Scientist: A tyrosine on the target, RNA polymerase subunit sigma-24 from Bacillota, lies against the third helix of this 63-residue minibinder.

The target sequence is: MDISLSLIKECKAHNAQAFDQLLHRYESQLYRLCYGYTRDREETLDILQEVYIKIFRSIHTFNEDMPFYPWVKRIAINTCINYYRSRNKYQEVSLDAKIDEQQEFINKIIDTTNIEETACANDTQEIISRSIKSLPEAYRIPIVLRYTEDMSYEQIAKALNQPLGTVKSNISRGRSLLRKFLDEHKLLEV

The binder starts as: MPETVFDSPENRAFIARWRRRVEARGDPELMRKFERLVELGRQYPNSDDVKLLLKIAEPMLLD

A model of the two together, with the target as the first chain:
């Protein structure tokens, strides 16, 4: 997945056509990465615009001896984290609010299960994608960071500016909701 | 091209390690659930969401 060193050097020299070529190379990968966090097309496109600006402004700092995609990926992940934090900077999640979110997700599971039973032909991959999309964002973001990016709970807590206990509980609650979804849809029954 | 569950040595090592832990539990129901998840990874090798589910599922099933 590495791009050529000559293309990187042209980007560092502010060659606009080289930047277009670089962005085109990675746009699908970056879209999919960012969509994993937002589950929303418009938010993903907003984040990608910011990512592209950051790449342009920062590429002079890229160490050419290192692989390029991990560097770009870190910019994209940090941009997704910042986007999430800016929407939630005043939000403190009370115990009652967490209970309400869990109940709403459980109600969606019940409703989705009834629909799936009557539809019968739904693709298992689509069912799984809907379960992850239906997770409350407060649970989904730390889960994606933990299991896709292999960040420790401590790293996630620092990145999200949340107490470590909050990160641990949100990941645990997200896993519990996913288990309920899988059980209700009988996806693990042979 | 997205990486499938079985494309990297890391992911193969993860699955092998998980299989050994499930075998050690001696629970046939847990083994069936594990095998179903591995089969989903084979059926949907390019799905980021199936890949994510597989990585979550180890702690989810083993408590």
């Amino acid at each position: 997945m590495d791009i050529s060193l000559s293309l990187i050097k042209e980007c560092k020299a502010h060659n606009a056509q080289a930047f277009d070529q670089l962005l085109h190379r990675y746009e699908s990968q970056l879209y999919r990465l960012c969509y994993g966090y937002t589950r929303d097309r418009e938010e993903t496109l907003d984040i990608l615009q910011e990512v592209y600006i950051k790449i342009f402004r920062s590429i002079h700092t890229f160490n050419e001896d290192m692989p390029f995609y991990p560097w770009v990926k870190r910019i994209a992940i940090n941009t997704c984290i910042n986007y999430y934090r800016s929407r939630n900077k005043y939000q403190e999640v009370s115990l009652d609010a967490k209970i309400d979110e869990q109940q709403e997700f459980i109600n969606k599971i019940i409703d989705t299960t009834n629909i799936e039973e009557t539809a019968c032909a739904n693709d298992t991959q689509e069912i799984i994608s809907r379960s992850i999309k239906s997770l409350p964002e407060a649970y989904r973001i730390p889960i994606v960071l933990r299991y896709t990016e292999d960040m420790s709970y401590e790293q996630i807590a620092k990145a999200l500016n949340q107490p470590l206990g909050t990160v641990k509980s949100n990941i645990s609650r997200g896993r519990s909701l996913l288990r309920k979804f899988l059980d209700e849809h009988k996806l693990l029954e042979v | 091209m997205p990486e499938t569950v079985f494309d990297s040595p890391e992911n193969r090592a993860f699955i092998a390690r998980w299989r050994r832990r499930v075998e050690a539990r001696g629970d046939p129901e847990l083994m069936r659930k594990f095998e179903r998840l591995v089969e989903l990874g084979r059926q949907y090798p390019n799905s980021d969401d199936v890949k994510l589910l597989l990585k979550i599922a180890e702690p989810m099933l083993l408590d």

Colleague: Structures and outcomes here are inferred from predictions, not measured. That tyrosine is Y147. The binder's third helix also meets the target's hydrophobic I128, I132 and L182, with target arginines R32 and R39 at one end and R175 and R179 at the other.

Scientist: The first candidate makes the mutations I56V and P59A in that helix. I56 touches target I143, Y147, R175 and L178, and P59 touches Y147 and R175. What happens?

Colleague: The modelled interface improves, and this becomes the baseline for subsequent candidates. V56 and A59 both rest against Y147 and R175. Alanine may suit the helix better than proline, which lacks a backbone hydrogen-bond donor, but neither mutation is tested alone.

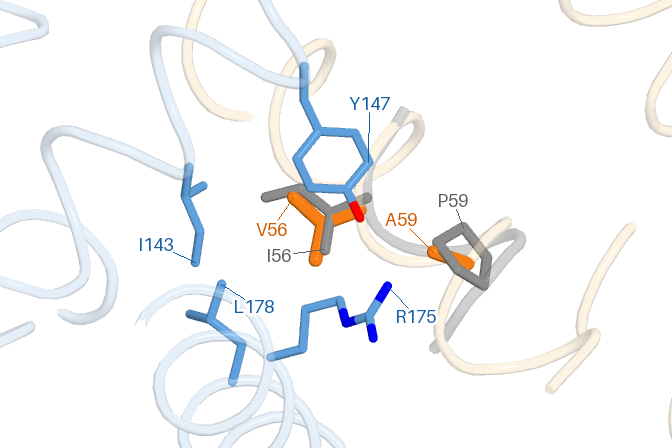
I56V and P59A beside target I143, Y147, R175 and L178, with old side chains gray, new ones orange and target residues blue. Throughout, dashed lines are the polar contacts of just the one model drawn; the text follows the consensus of the predictions, so the two can differ.

Scientist: What about R36Q, D48S and L52Y? R36, in helix 2, hydrogen-bonds to the target's L187 backbone and touches L188. In helix 3, D48 forms a salt bridge with target R32, and L52 meets I132.

Colleague: The predicted effect is strongly negative. Q36 keeps the L188 contact, but the hydrogen bond and salt bridge go. Y52 spreads across target I132, I143, V144 and T148. The lost polar links or the ring's bulk could be responsible.

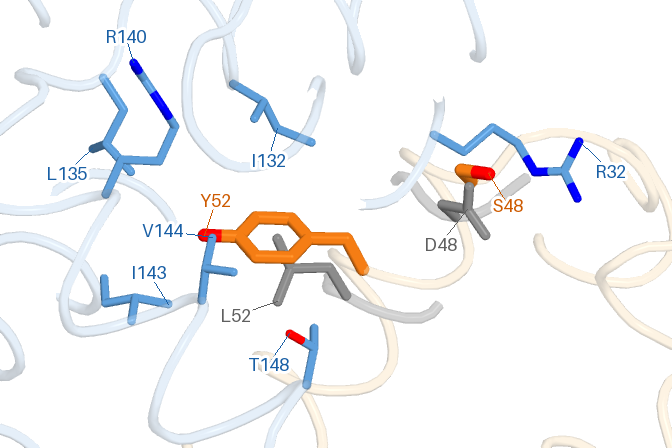
L52Y and D48S with target R32, I132, I143, V144 and T148.

Scientist: And Y44Q, D49Y and M60D? Loop residue Y44 covers target D123, T124 and Q125. In helix 3, D49 pairs with target R39, hydrogen-bonds to S129 and touches I132. M60 lies against target R175, R179 and L182, its backbone hydrogen-bonding to R179.

Colleague: The modelled interface deteriorates sharply, and the binder's placement is too uncertain to describe new contacts. Plausibly, removing a paired charge at 49 and putting a charge into greasy surroundings at 60 both hurt.

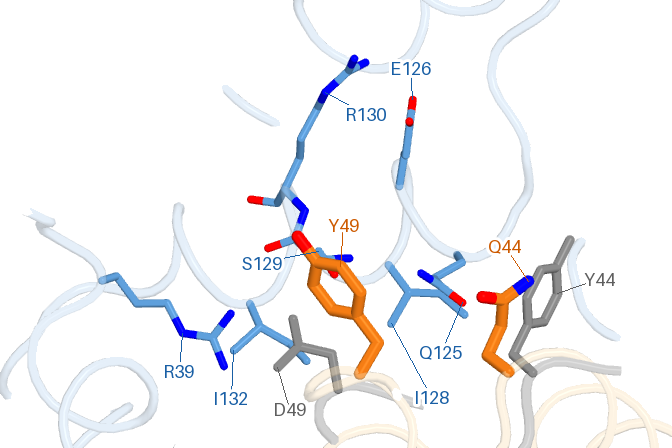
D49Y and Y44Q, laid onto the baseline's pose, near target R39, Q125, S129 and I132.

Scientist: Take S47G with V56L. S47, in the loop before helix 3, touches target Q125, while V56 meets Y147 and R175.

Colleague: That has a large negative predicted effect. G47 only grazes Q125, while L56 keeps both partners and adds target I143. Glycine may loosen the entry into the helix, though leucine's share cannot be separated out.

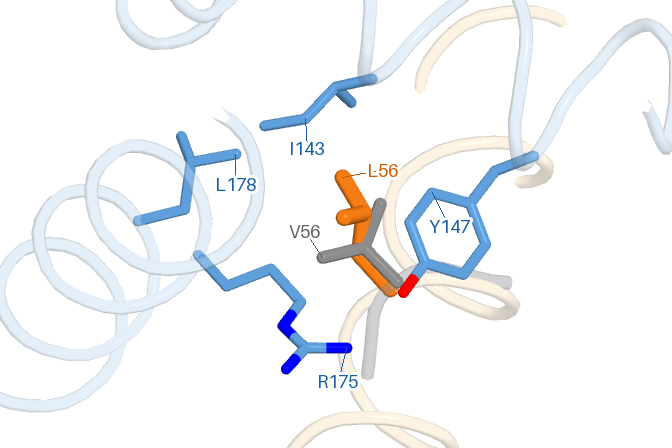
V56L among target I143, Y147, R175 and L178.

Scientist: Suppose that same valine, against Y147 and R175, changes by V56D, together with L61E. L61, late in helix 3, touches target L188.

Colleague: The modelled interface deteriorates greatly. D56 keeps its neighbours and forms a salt bridge with R175, but E61 has no lasting contact, and the binder's M60 loses its backbone bond to target R179. One new charge pair probably cannot repay the loss of hydrophobic side chains.

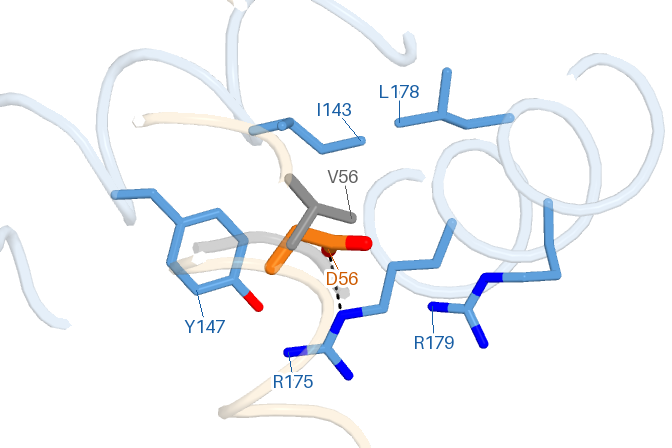
V56D near target Y147, R175 and R179.

Scientist: How do V5F, Y44H and V56L fare? V5, in the opening loop, grazes target R32. Y44 covers target D123 to Q125, and V56 meets Y147 and R175.

Colleague: The predicted effect is neutral, so the baseline stays. F5 has no stable partner, H44 hydrogen-bonds to Q125, and L56 touches Y147 and L178. The binder's K33 also nears the like-charged target R179. Leucine seems tolerable at 56, which casts suspicion on S47G in the earlier pair.

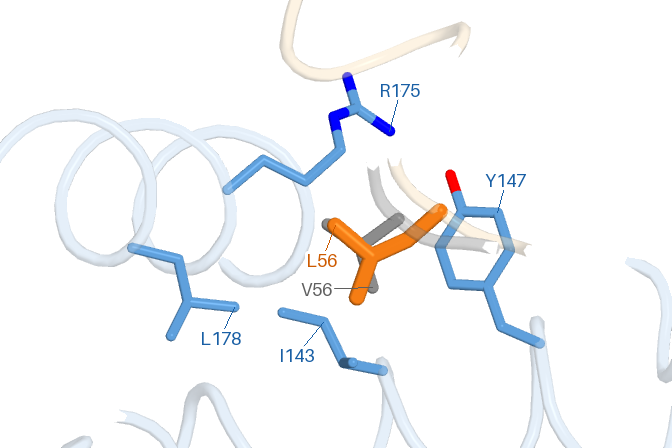
V56L beside target I143, Y147, R175 and L178.

Scientist: Consider R36L and D48N. R36 holds the target's L187 backbone and touches L188, and D48 pairs with target R32.

Colleague: The modelled interface is essentially unchanged, and neither mutation is kept. N48 loses steady contact, while L36 lies along target L188, E189 and V190. The binder's own R32 gains a hydrogen bond to the L188 backbone. These gains may offset the lost polar links.

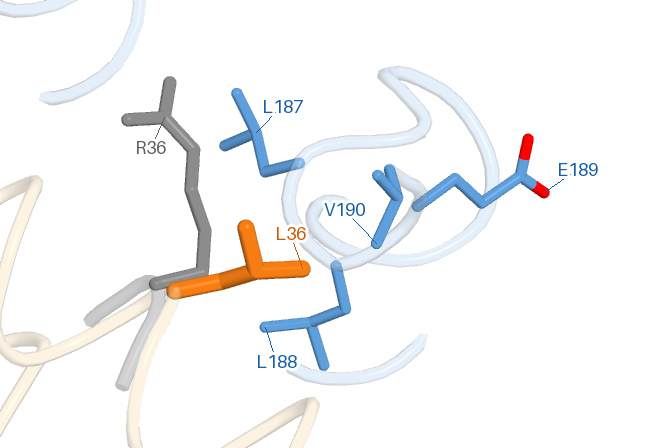
R36L along target L187, L188, E189 and V190.

Scientist: What of L40T, D48Q and K55E? L40, in helix 2, rests on target T124 and I128. In helix 3, D48 has its salt bridge to target R32, and K55 leans on Y147.

Colleague: The predicted effect is negative. T40 hardly reaches its neighbours and Q48 has no steady partner, although E55 still meets Y147 and binder R36 gains a bond to the target's E189 backbone. Thinner packing may contribute, as may placing an acid near target D150.

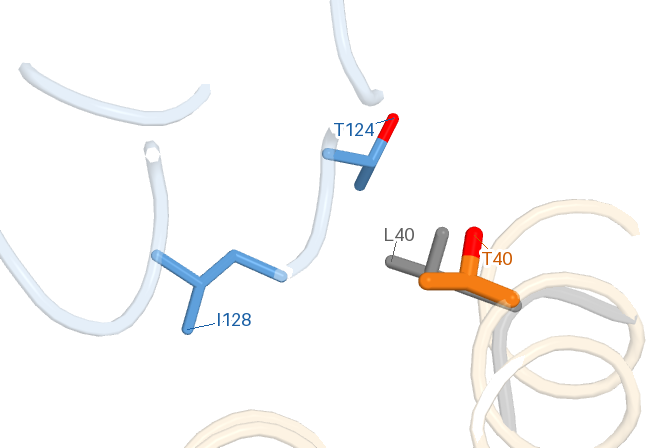
L40T opposite target T124 and I128.

Scientist: Then L52A and L61W, where the leucines touch target I132 and L188 respectively?

Colleague: The modelled interface deteriorates badly. A52 only skims target I132, Y147 and T148, while W61 stays on L188. Binder K55 gains a salt bridge to target D150, but binder R36 loses its L187 bond, Y44 leaves T124, and binder E29 nears the like-charged target E189. Alanine probably leaves a hollow, and tryptophan may disturb the fit.

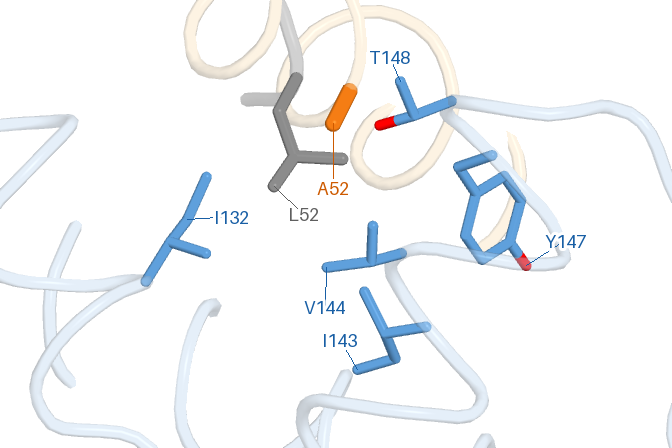
L52A facing target I132, I143, V144, Y147 and T148.

Scientist: Another candidate combines K33Y, Y44Q and K55W. K33, in helix 2, touches target L188, Y44 covers D123 to Q125, and K55 leans on Y147.

Colleague: Its predicted effect is strongly negative, and the binder shifts. Y33 keeps L188 and Q44 hydrogen-bonds to Q125, but W55 leaves Y147 for target I143, R146, I171 and R175. Binder E58 gains a salt bridge with R175, while D49 loses its bond to target S129. The bulky tryptophan may be what moves the helix.

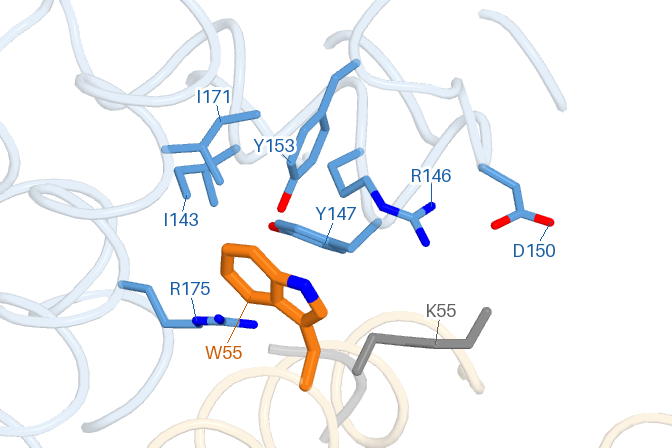
K55W with target I143, R146, Y147, I171 and R175.

Scientist: What about D48E, K55R and V56I? D48 pairs with target R32, K55 touches Y147, and V56 touches Y147 and R175.

Colleague: The modelled interface holds level, and the baseline stands. E48 loses the salt bridge, R55 stays on Y147, and I56 regains target I143 and L178. Small gains and losses may cancel.

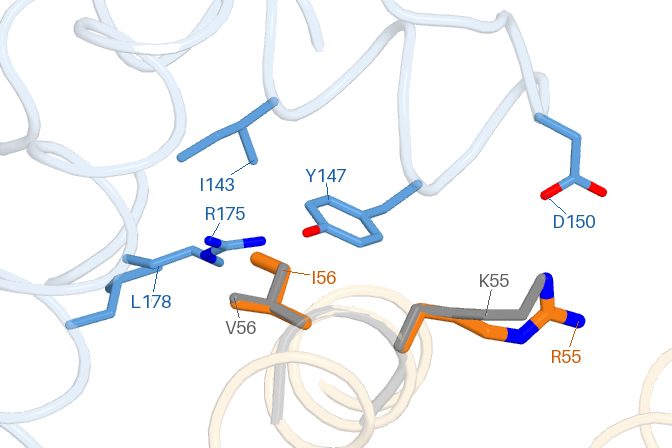
V56I and K55R around target I143, Y147, D150, R175 and L178.

Scientist: And S47M, L53W and M60L? S47 touches target Q125, and L53, in helix 3, sits on I128 and L182. M60 meets target R175, R179 and L182.

Colleague: The predicted effect is heavily negative, with no reliable placement from which to read contacts. Tryptophan may be too large at 53, or branched leucine may fit poorly where flexible methionine lies, but the cause is unresolved.

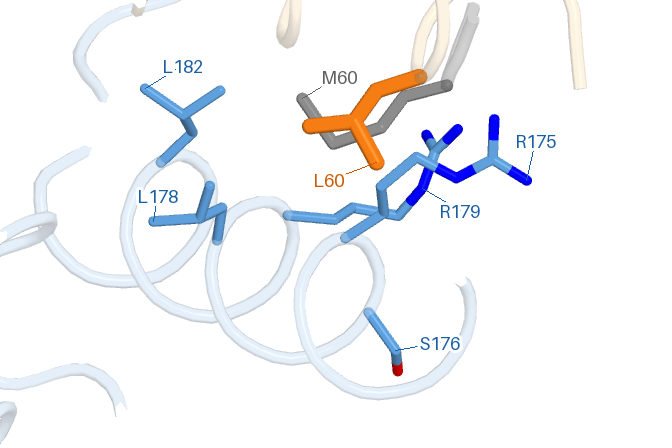
M60L near target R175, L178, R179 and L182.

Scientist: Take D48E, D49N and L53I. The aspartates pair with target R32 and R39, D49 also engages S129 and I132, and L53 sits on I128 and L182.

Colleague: The modelled interface deteriorates. E48 only brushes target R32. N49 hydrogen-bonds to R39 and S129 without a charge pair, and I53 meets target I128, I132 and L178 but leaves L182. Losing both salt bridges could explain it, as could the altered packing.

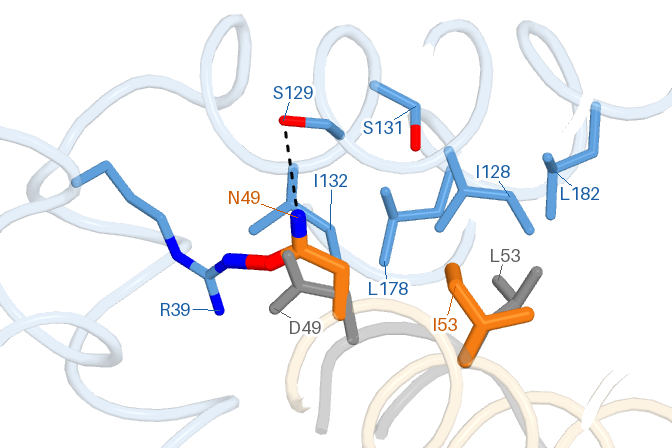
D49N and L53I with target R39, I128, S129, I132, L178 and L182.

Scientist: How about W18F, L54I and K55R? W18 in helix 1 and L54 in helix 3 make no consistent target contact, and K55 leans on Y147.

Colleague: The predicted effect is positive, and all three mutations join the baseline. F18 and I54 still lack steady target partners, and R55 stays on Y147, so the contacts do not explain the gain. Arginine's flat end may suit the aromatic ring, or the other mutations may adjust the binder's own packing.

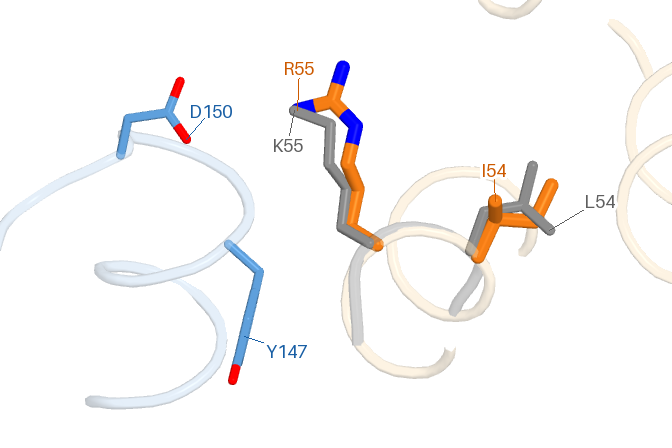
K55R and L54I with target Y147 and D150.

Scientist: From that baseline, what do L40M, D49S and V56I do? L40 now grazes target T124 and I128. D49 engages target R39, S129 and I132, and V56 touches Y147, R175 and L178.

Colleague: They leave the modelled interface about the same and are not retained. M40 reaches target T124 and L187, S49 hydrogen-bonds to R39 and touches S129, and I56 trades L178 for I143. A small polar residue can apparently serve at 49, at least in this company.

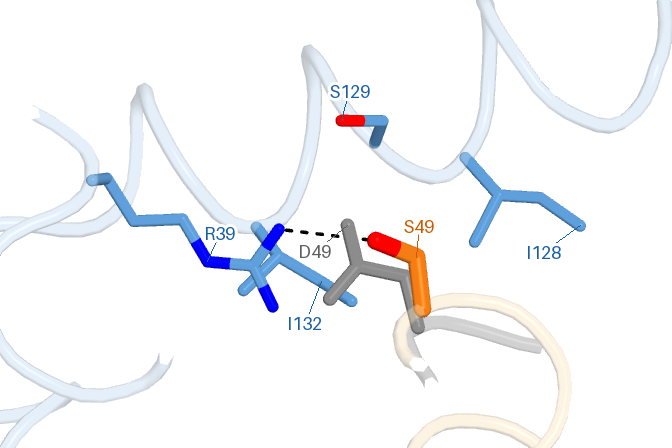
D49S beside target R39, I128, S129 and I132.

Scientist: Consider L52F, L53F and L61I. L52 touches target I132 and Y147, L53 sits on I128 and L182, and L61 brushes L188.

Colleague: Here the predicted effect is negative. F52 adds target I143, V144 and T148, while F53 and I61 keep the same neighbours. Binder M60 loses target L182, suggesting that the rings crowd the helix out of its close fit.

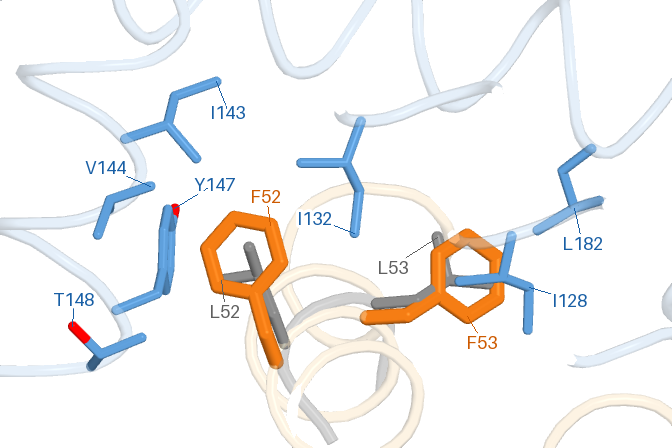
L52F and L53F against target I128, I132, I143, V144, Y147, T148 and L182.

Scientist: And V5I with L40I? V5 grazes target R32, and L40 lightly touches T124 and I128.

Colleague: There is no appreciable predicted effect, so the baseline remains. I5 has no steady partner, and I40 settles against T124. Both positions seem peripheral enough to accept a similar hydrophobic residue.

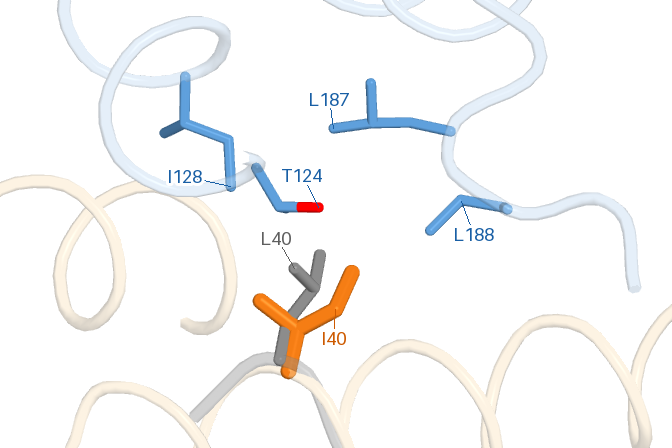
L40I near target T124, I128, L187 and L188.

Scientist: Which design is best overall?

Colleague: The one carrying W18F, L54I, K55R, I56V and P59A, whose modelled interface improves greatly on the start.

Its sequence is: MPETVFDSPENRAFIARFRRRVEARGDPELMRKFERLVELGRQYPNSDDVKLLIRVAEAMLLD

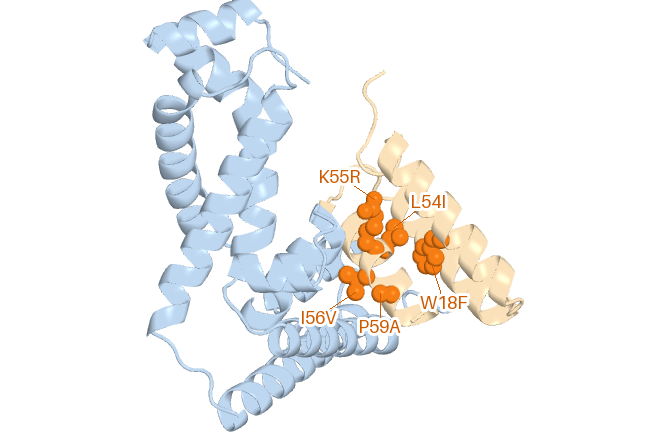
The whole final complex, target pale blue and binder pale orange, with side chains that differ from the start as orange spheres.

Scientist: So what does this target want from a binder?

Colleague: The predictions favor a helix with moderately sized hydrophobic side chains: leucines at 52 and 53 against target I132, I128 and L182, and methionine at 60 against R175, L178, R179 and L182. Around target Y147, they favor arginine or lysine at 55, valine at 56 and alanine at 59, with isoleucine or leucine also tolerated at 56 in some combinations.

Aspartates at binder positions 48 and 49 complement target R32 and R39, though either salt bridge can go in a candidate that holds level. The binder's Y44 and S47 cover target Q125, and its second helix rests on L188.

Since the mutations come in groups, the warnings are tentative. The predictions disfavor aromatic rings at 52, 53 or 55, alanine at 52, glycine at 47, tyrosine at 49, and acids at 55, 56 or 60. Fit appears to matter more than how many target residues a side chain reaches.